Fitting a nanobody to an iron-binding protein from Alcaligenaceae

How does a binder grip a surface where acidic and polar side chains sit right beside greasy ones? Polar groups need new partners when they lose their water, while nonpolar patches need something of the right shape to cover them. This site on an iron-binding protein from Alcaligenaceae poses both problems to our binder, a nanobody. The interfaces here are generated by a model, and every effect on binding is predicted from them rather than measured.

Target sequence: MRYNAQVESYFKQPEHAGVIAIATAKAGSALAGSVQEGAAIKLSLGVDESGVIQQARFQAYGCGATIAAAEYACRWAEGKPVEQLASLTSAELMQALDLPAVKLHSAILAVEVLRDAGSKIVPSQGE

Starting nanobody: QVQLQESGGGLVQAGGSLRLSCAASGNISSLYSMGWYRQAPGKEREFVAAISSRGGTYYADSVKGRFTISRDNAKNTVYLQMNSLKPEDTAVYYCASLGGRYWGQGTQVTVSS

Predicted complex (target, then binder):
Amino acid sequence: MRYNAQVESYFKQPEHAGVIAIATAKAGSALAGSVQEGAAIKLSLGVDESGVIQQARFQAYGCGATIAAAEYACRWAEGKPVEQLASLTSAELMQALDLPAVKLHSAILAVEVLRDAGSKIVPSQGE
Amino acid sequence: QVQLQESGGGLVQAGGSLRLSCAASGNISSLYSMGWYRQAPGKEREFVAAISSRGGTYYADSVKGRFTISRDNAKNTVYLQMNSLKPEDTAVYYCASLGGRYWGQGTQVTVSS
């Protein structure tokens, strides 16, 4: 029994995998990790004019824990103001998904790429 | 090929301090998330501290407030400052990349009461 049912659902049917599908007033994206490290997440955020995240999407390379962590981060982020993104911690993500300690790298990548994508959000008028 | 080499272990009295170093070949410490793990006799290896490639730091609850991980990218070296040491901190300490691909040979830390 390697992963719980929530993690299996997330990596088998990751509803937030892909690219931003709707036009938004602001957007940002970031990449964390690498193929050399064995795990990578690219995460994109689309936000409205008031700075609330309308859509979060990711593309990931790695094990099921990496995919599930990215899916969780996207689900968590949608509906939140960009300023709240720093409040998701790797410890909270590990606990929420009941991930074993050896998968800490996946949680760190997800939290860091989410925050980095938020820091790179620019208005559609070319910032 | 990446190699990791720990140093700085030894015997210290409870309440004392030690600083571990992990020298890495190439630029691996700047390109990889790095961490420290430890294993006491008869126990499973456990996470101690991590520093991400982006500079974020992460700690096991048992060491928070006492241990500090840091990195010097110019020297390609990761450090673990261990303060307020307890006998329960006695273990072999391993430096590793967090993905588990690269591991050092370990350095012994012994904390006497």
């Amino acid at each position: 029994m390697r992963y719980n049912a929530q993690v299996e659902s997330y990596f088998k049917q990751p509803e937030h995998a892909g690219v931003i599908a709707i036009a938004t007033a602001k957007a940002g994206s970031a990449l964390a990790g690498s193929v050399q490290e064995g795990a990578a997440i690219k995460l994109s955020l689309g936000v409205d004019e008031s700075g609330v995240i309308q859509q979060a999407r990711f593309q990931a390379y790695g094990c099921g824990a990496t995919i599930a962590a990215a899916e969780y981060a996207c689900r968590w982020a949608e509906g939140k103001p960009v300023e709240q993104l720093a409040s998701l911690t790797s410890a909270e993500l590990m606990q929420a998904l009941d991930l074993p300690a050896v998968k800490l790298h996946s949680a760190i990548l997800a939290v860091e790429v989410l925050r980095d994508a938020g820091s790179k959000i620019v208005p559609s008028q070319g910032e | 090929q990446v190699q990791l080499q720990e140093s700085g272990g030894g015997l210290v009295q409870a309440g004392g301090s030690l600083r571990l170093s992990c020298a890495a070949s190439g630029n691996i410490s700047s390109l990889y998330s790095m961490g420290w793990y430890r294993q006491a006799p008869g126990k499973e290896r456990e996470f101690v501290a991590a520093i991400s490639s982006r500079g974020g730091t992460y700690y096991a609850d048992s060491v928070k407030g006492r241990f500090t991980i840091s990195r010097d990218n110019a020297k390609n070296t990761v450090y673990l400052q261990m303060n307020s040491l307890k006998p329960e901190d006695t273990a072999v300490y391993y430096c590793a990349s967090l993905g588990g691909r690269y591991w050092g040979q370990g350095t012994q830390v012994t904390v006497s009461s």

Residues are numbered sequentially along each chain, not by an antibody scheme. Of the nanobody's three binding loops, CDR1 starts against target Gln36 and Glu37, CDR2 around target Ile108, Glu112 and Asp116, and CDR3 at target Gln36 and His105. Each round makes one mutation in the baseline, the best design so far.

1. Q: What does L31F, an aromatic ring in place of a CDR1 leucine, do? A: Predicted binding is reduced. The binder's Leu31 only grazes target Glu37, and with phenylalanine the model finds no reliable placement for the nanobody. So faint a contact does not explain the loss. The starting design remains the baseline.

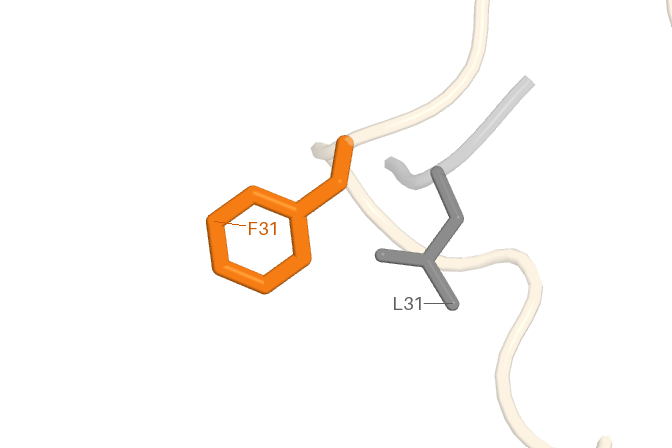
L31F, with the old side chain in gray and the new in orange; target residues, blue in close-ups, are too distant to appear here. Each close-up shows one of several predicted models, with close polar atoms joined by dashes; the text goes by what most predictions agree on, which may be fewer bonds.

2. Q: How does G99S, which gives a CDR3 glycine a small polar side chain, fare? A: Predicted binding is essentially unchanged. Glycine and serine both just brush target Glu37 and His105, so the added hydroxyl appears to find nothing useful to do. The baseline keeps Gly99.

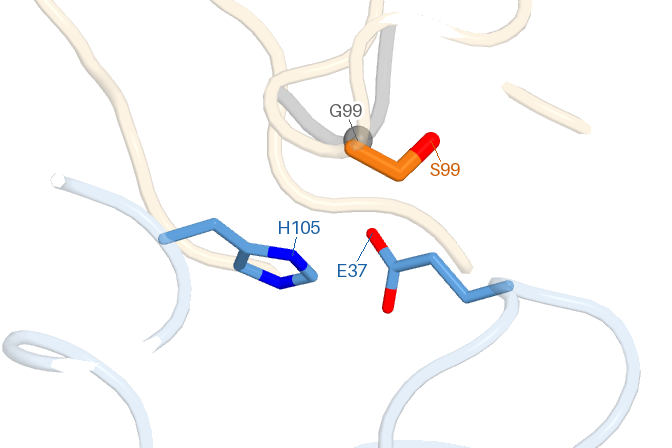
G99S beside target Glu37 and His105.

3. Q: What happens when Y32F removes a hydroxyl from CDR1? A: The variant is a better predicted binder and becomes the baseline. Either ring lies against target Gln36 and Glu37. Elsewhere, binder Asn27 gains a backbone hydrogen bond to target Gln36 and binder Arg101 bonds to the backbone of target Val35, while binder Tyr58 leaves target Ser90. Dropping the hydroxyl may let the neighboring loops settle closer.

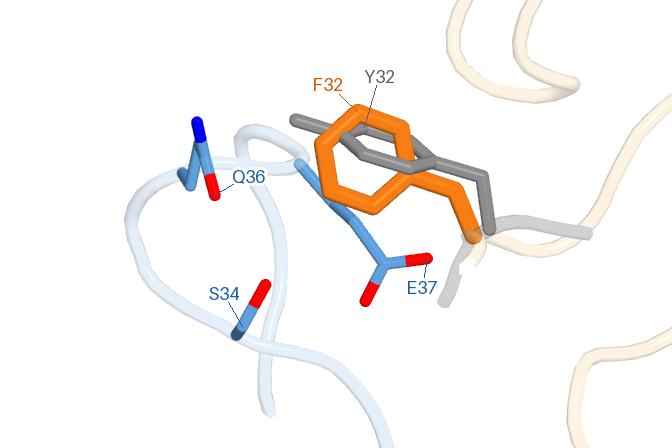
Y32F with target Ser34, Gln36 and Glu37.

4. Q: What comes of Y58D, which trades a CDR2 tyrosine for aspartate? A: A large predicted loss. Binder Tyr58 rests on target Ile108 and hydrogen-bonds to target Glu112, whereas the variant has no dependable pose. Aspartate probably fails on both counts, being too small and polar to cover the isoleucine and sharing the glutamate's negative charge. Tyr58 stays.

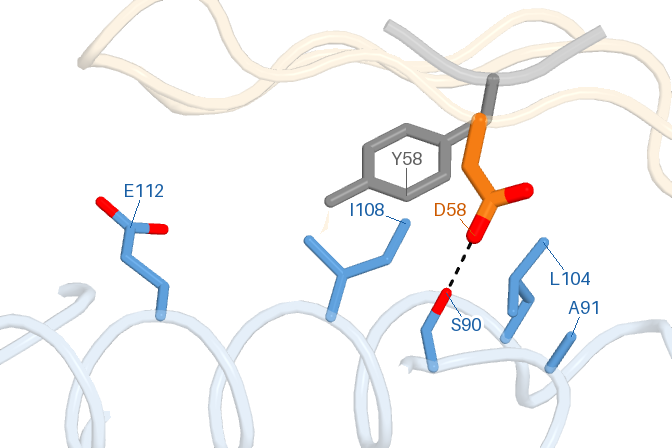
Y58D among target Ser90, Leu104, Ile108 and Glu112.

5. Q: Does Y102H, at the end of CDR3, make a difference? A: Predicted binding stays about level. The tyrosine only skims target Gln36, while histidine hydrogen-bonds to that residue's backbone. Binder Val2 also meets Gln36, and binder Ser97 engages target Glu37. These extra contacts bring no evident benefit, and the mutation is not kept.

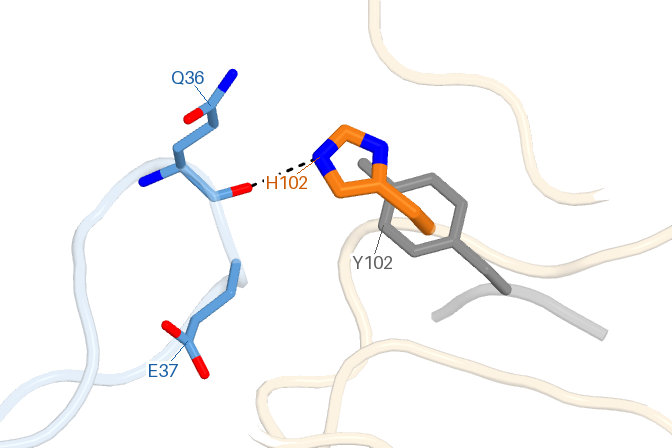
Y102H near target Gln36 and Glu37.

6. Q: What if F32R puts a positive charge in CDR1? A: The result is a much poorer predicted binder. The phenylalanine's packing against target Gln36 and Glu37 gives way to a complex the model cannot place with confidence. Arginine could in principle pair with the glutamate, but a flat, nonpolar face seems to matter more here. Phe32 is retained.

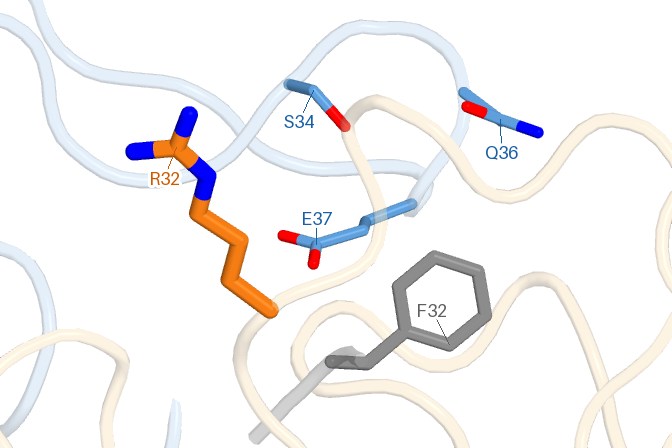
F32R alongside target Ser34, Gln36 and Glu37.

7. Q: How does the design respond to R54L, which takes a positive charge out of CDR2? A: Predicted binding is improved. Binder Arg54 forms a salt bridge with target Asp116 and a hydrogen bond to the backbone of target Leu31; leucine instead leans on target Glu112. A salt bridge may barely repay the cost of dehydrating and immobilizing an arginine, so simple packing can come out ahead. The baseline is now Y32F + R54L.

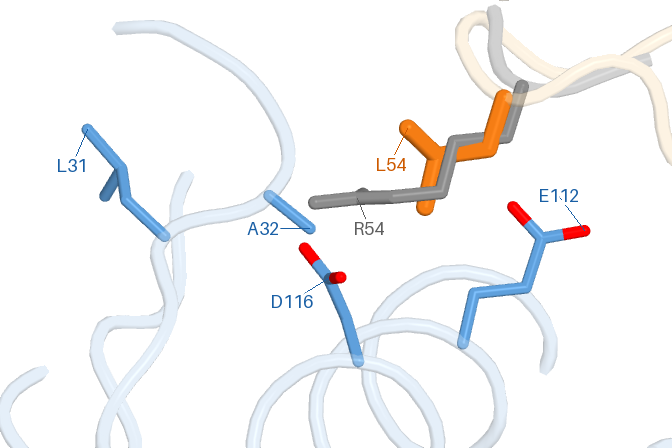
R54L with target Leu31, Ala32, Glu112 and Asp116.

8. Q: What does F32L, swapping the CDR1 ring for a branched hydrocarbon, bring? A: A predicted loss. Leucine still contacts target Gln36 and Glu37, and binder Ser30 and Ser33 gain hydrogen bonds to that pair, but binder Tyr102 loses one to the Gln36 backbone. Leucine may cover this stretch less evenly than a flat ring does. The baseline stands.

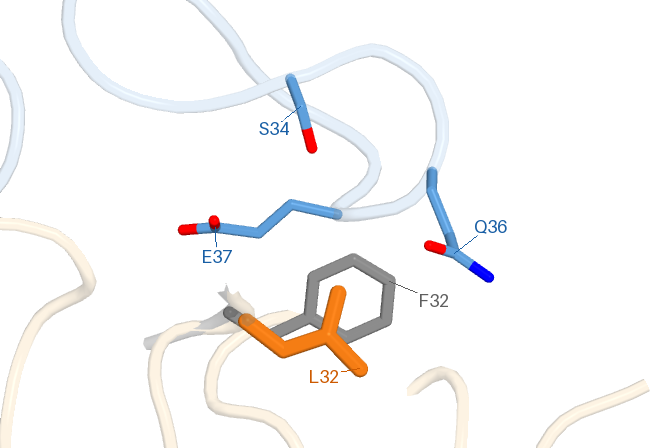
F32L next to target Ser34, Gln36 and Glu37.

9. Q: What is the effect of L98Y, a larger side chain in CDR3? A: Predicted binding is sharply reduced. Binder Leu98 sits against target His105, and tyrosine keeps that contact while reaching target Ile108 and Leu109. The contacts alone do not account for the drop, though crowding or a buried hydroxyl might. Leu98 stays.

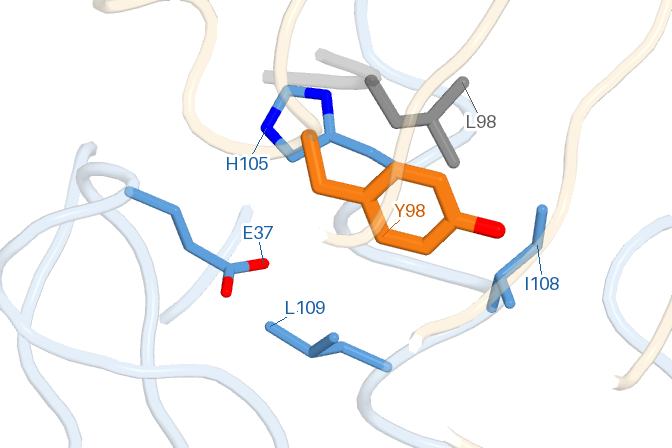
L98Y among target Glu37, His105, Ile108 and Leu109.

10. Q: How does G99T, placing threonine in CDR3, turn out? A: It gives a predicted gain. In this baseline, binder Gly99 makes a backbone hydrogen bond to target His105. Threonine instead bonds to the backbone of target Glu37 and nestles against both Glu37 and His105. Since serine makes little difference, threonine's extra methyl group may be what counts, although the two are tested on different baselines. The baseline becomes Y32F + R54L + G99T.

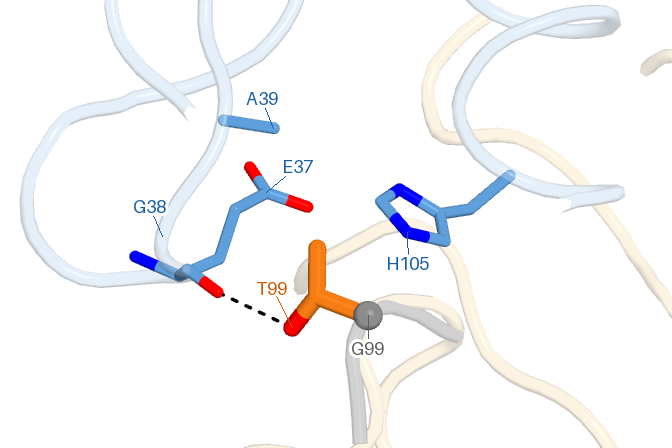
G99T with target Glu37, Gly38, Ala39 and His105.

11. Q: What follows when S30G strips a side chain from CDR1? A: There is no appreciable change in predicted binding. Neither serine nor glycine holds a lasting contact with the target, which likely explains the indifference. The baseline keeps Ser30.

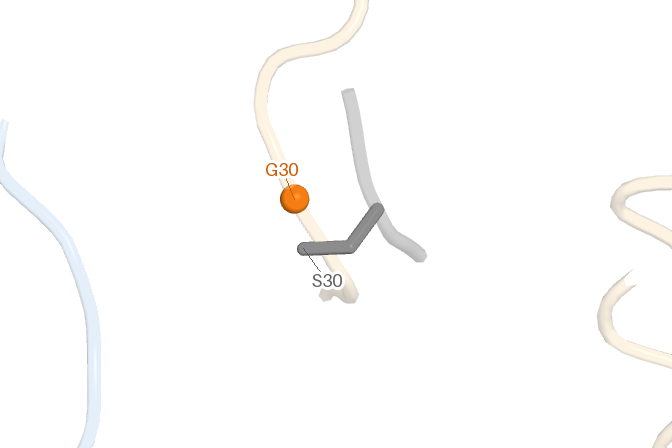
S30G, with no target residue near enough to be drawn.

12. Q: What about S52F, a bulky ring in place of a CDR2 serine? A: Predicted binding falls steeply. Binder Ser52 hydrogen-bonds to target Glu112, and the variant yields no convincing bound arrangement. Phenylalanine has no hydroxyl to offer the carboxylate and probably does not fit the space. The mutation is dropped.

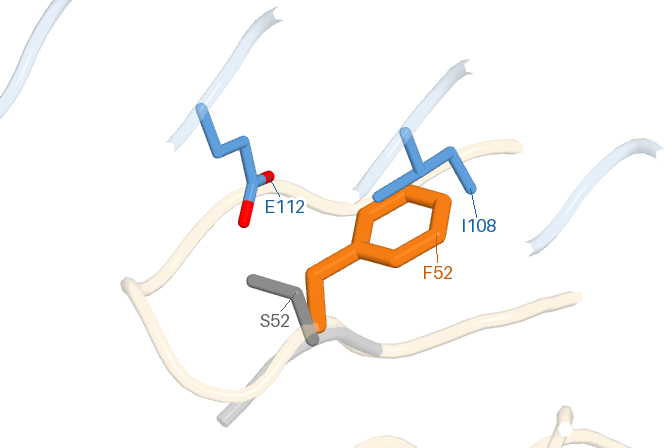
S52F laid onto the earlier design's pose, with target Ile108 and Glu112.

13. Q: Where does F32V, a compact hydrophobic residue in CDR1, leave the design? A: It is a far poorer predicted binder. Valine reaches target Glu37 but no longer Gln36, and binder Ser33 loses its backbone hydrogen bond to Glu37. The side chain seems too short to span the surface that the ring covers. Phe32 remains.

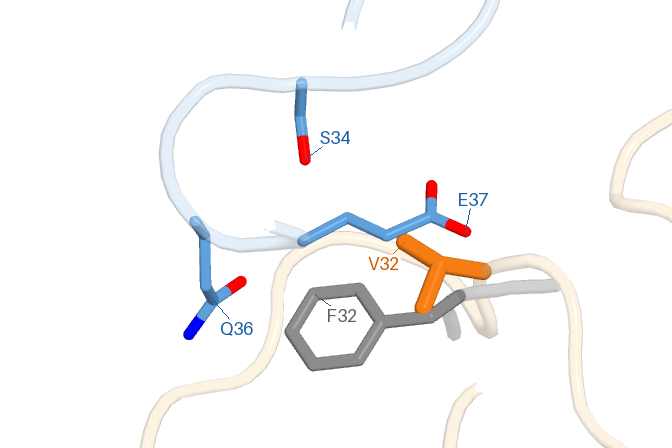
F32V beside target Ser34, Gln36 and Glu37.

14. Q: What happens if F32Y restores the original CDR1 tyrosine? A: The predicted loss is large, so the baseline holds. Tyrosine keeps the packing on target Gln36 and Glu37 and adds a hydrogen bond to the Gln36 backbone, while binder Ser33 gains one to target His105. However, the Asn27 and Arg101 bonds that the binder acquires in round 3 disappear, and binder Leu54 loses touch with target Asp116. Satisfying the hydroxyl may shift the whole nanobody out of its better seat.

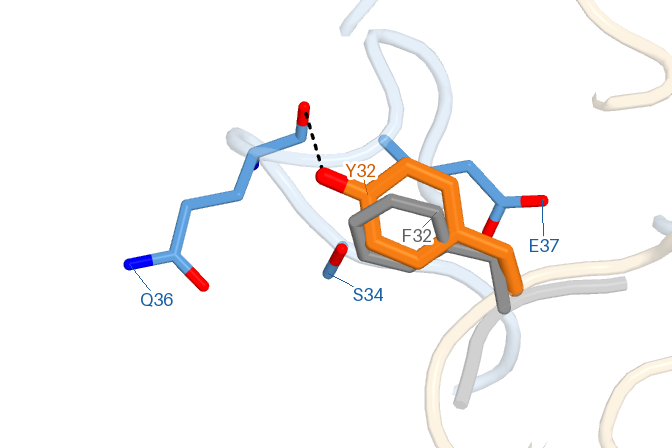
F32Y with target Ser34, Gln36 and Glu37.

15. Q: How does Y102L, a leucine at the end of CDR3, compare? A: Predicted binding is reduced. In this baseline, binder Tyr102 hydrogen-bonds to the backbone of target Gln36, whereas leucine makes no persistent contact. Binder Arg101 picks up target Gly38 but loses its bond to Val35, and binder Asn27 and Leu98 let go of target Gln36 and His105, respectively. With histidine tolerated earlier, a polar ring seems to help brace this edge. Tyr102 is kept.

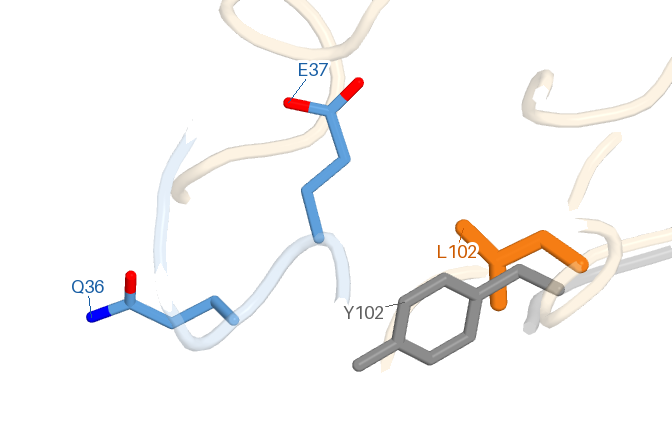
Y102L near target Gln36 and Glu37.

16. Q: What results from F32W, which enlarges the CDR1 ring? A: A much poorer predicted binder. Tryptophan lies on target Gln36 and Glu37 as phenylalanine does, but binder Tyr102 loses its hydrogen bond to the Gln36 backbone. The bigger ring may disturb its neighbors, though the contacts do not fully explain so large an effect. Phe32 stays.

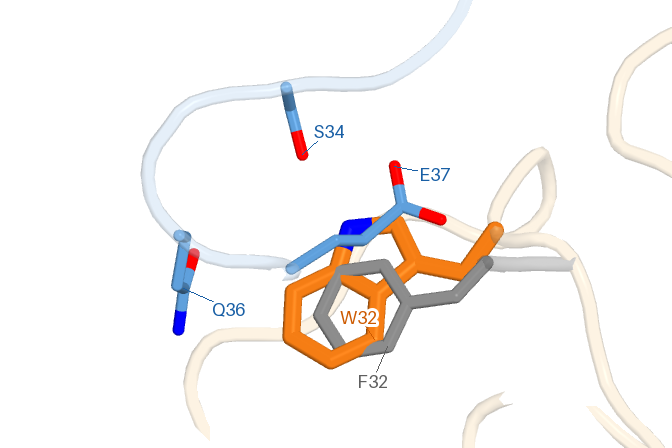
F32W alongside target Ser34, Gln36 and Glu37.

17. Q: What does S52T, adding a methyl group in CDR2, change? A: Predicted binding is greatly reduced. Threonine preserves serine's hydrogen bond to target Glu112 and also presses against that residue, while binder Leu98 gains contact with target Ile108. Nothing in these contacts explains the loss. Together with S52F, it suggests that the position has little room to spare, and Ser52 remains.

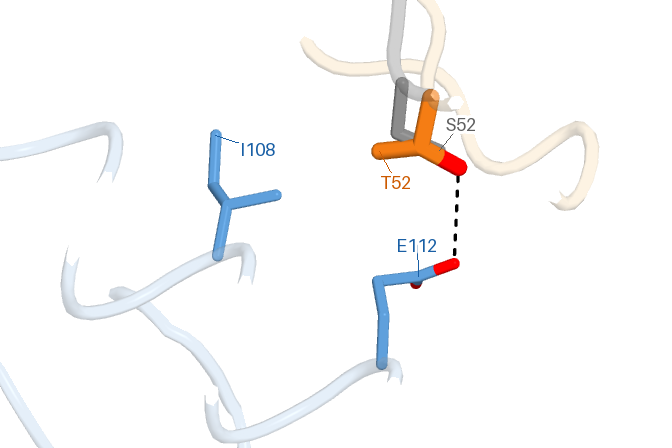
S52T next to target Ile108 and Glu112.

18. Q: How does S33V, replacing a CDR1 serine with a nonpolar residue, fare? A: It brings a large predicted loss and is not kept. Valine touches target Ile108, but the serine's backbone hydrogen bond to target Glu37 is gone. Binder Phe32 trades its packing on target Gln36 and Glu37 for target Ala32 and Gly33, plus a backbone bond to Glu37, and binder Leu54 leaves target Glu112. The branched side chain appears to push CDR1 out of position.

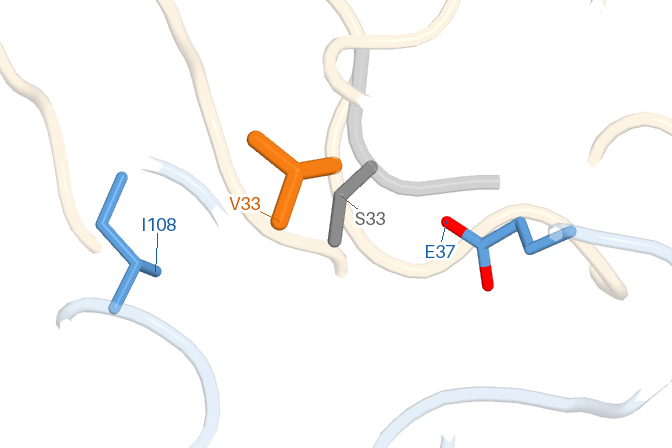
S33V with target Glu37 and Ile108.

The best design overall is Y32F + R54L + G99T. It is a far better predicted binder than the starting nanobody, and its interface is modelled with confidence.

Final nanobody: QVQLQESGGGLVQAGGSLRLSCAASGNISSLFSMGWYRQAPGKEREFVAAISSLGGTYYADSVKGRFTISRDNAKNTVYLQMNSLKPEDTAVYYCASLTGRYWGQGTQVTVSS

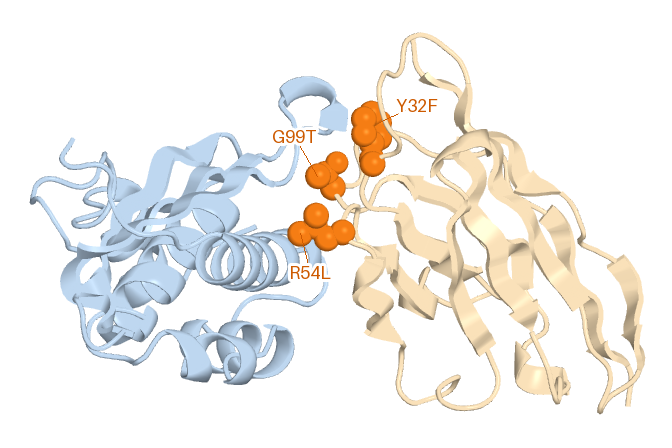
The whole final complex, with the target in pale blue, the binder in pale orange and the side chains of Y32F + R54L + G99T as orange spheres.

So what does this target want from a binder? At target Gln36 and Glu37, the predictions favor a plain aromatic ring surrounded by hydrogen bonds involving backbone atoms. Binder Phe32 supplies the ring, outperforming tyrosine, tryptophan, leucine, valine and arginine. Binder Asn27, Ser33, Thr99, Arg101 and Tyr102 supply the bonds, with the small, branched Thr99 also bridging to target His105. Position 102 does best with a ring that can hydrogen-bond.

Along the target's helical face, the predictions favor a small hydroxyl at binder position 52 for target Glu112, and a tyrosine at 58 that both bonds to Glu112 and covers target Ile108. They prefer leucine to arginine at binder position 54, and leucine to tyrosine at 98, against target His105. The binder's framework Phe47 covers target Leu104, although no round tests it.

The predictions argue against extra bulk at binder positions 33, 52 and 98, against aspartate at 58, and against assuming that an acidic surface calls for arginine. They also caution against judging a mutation by its new contacts alone: here, the favored side chains fit their own spot while leaving the nanobody's hold on target Gln36, Glu37 and Glu112 intact.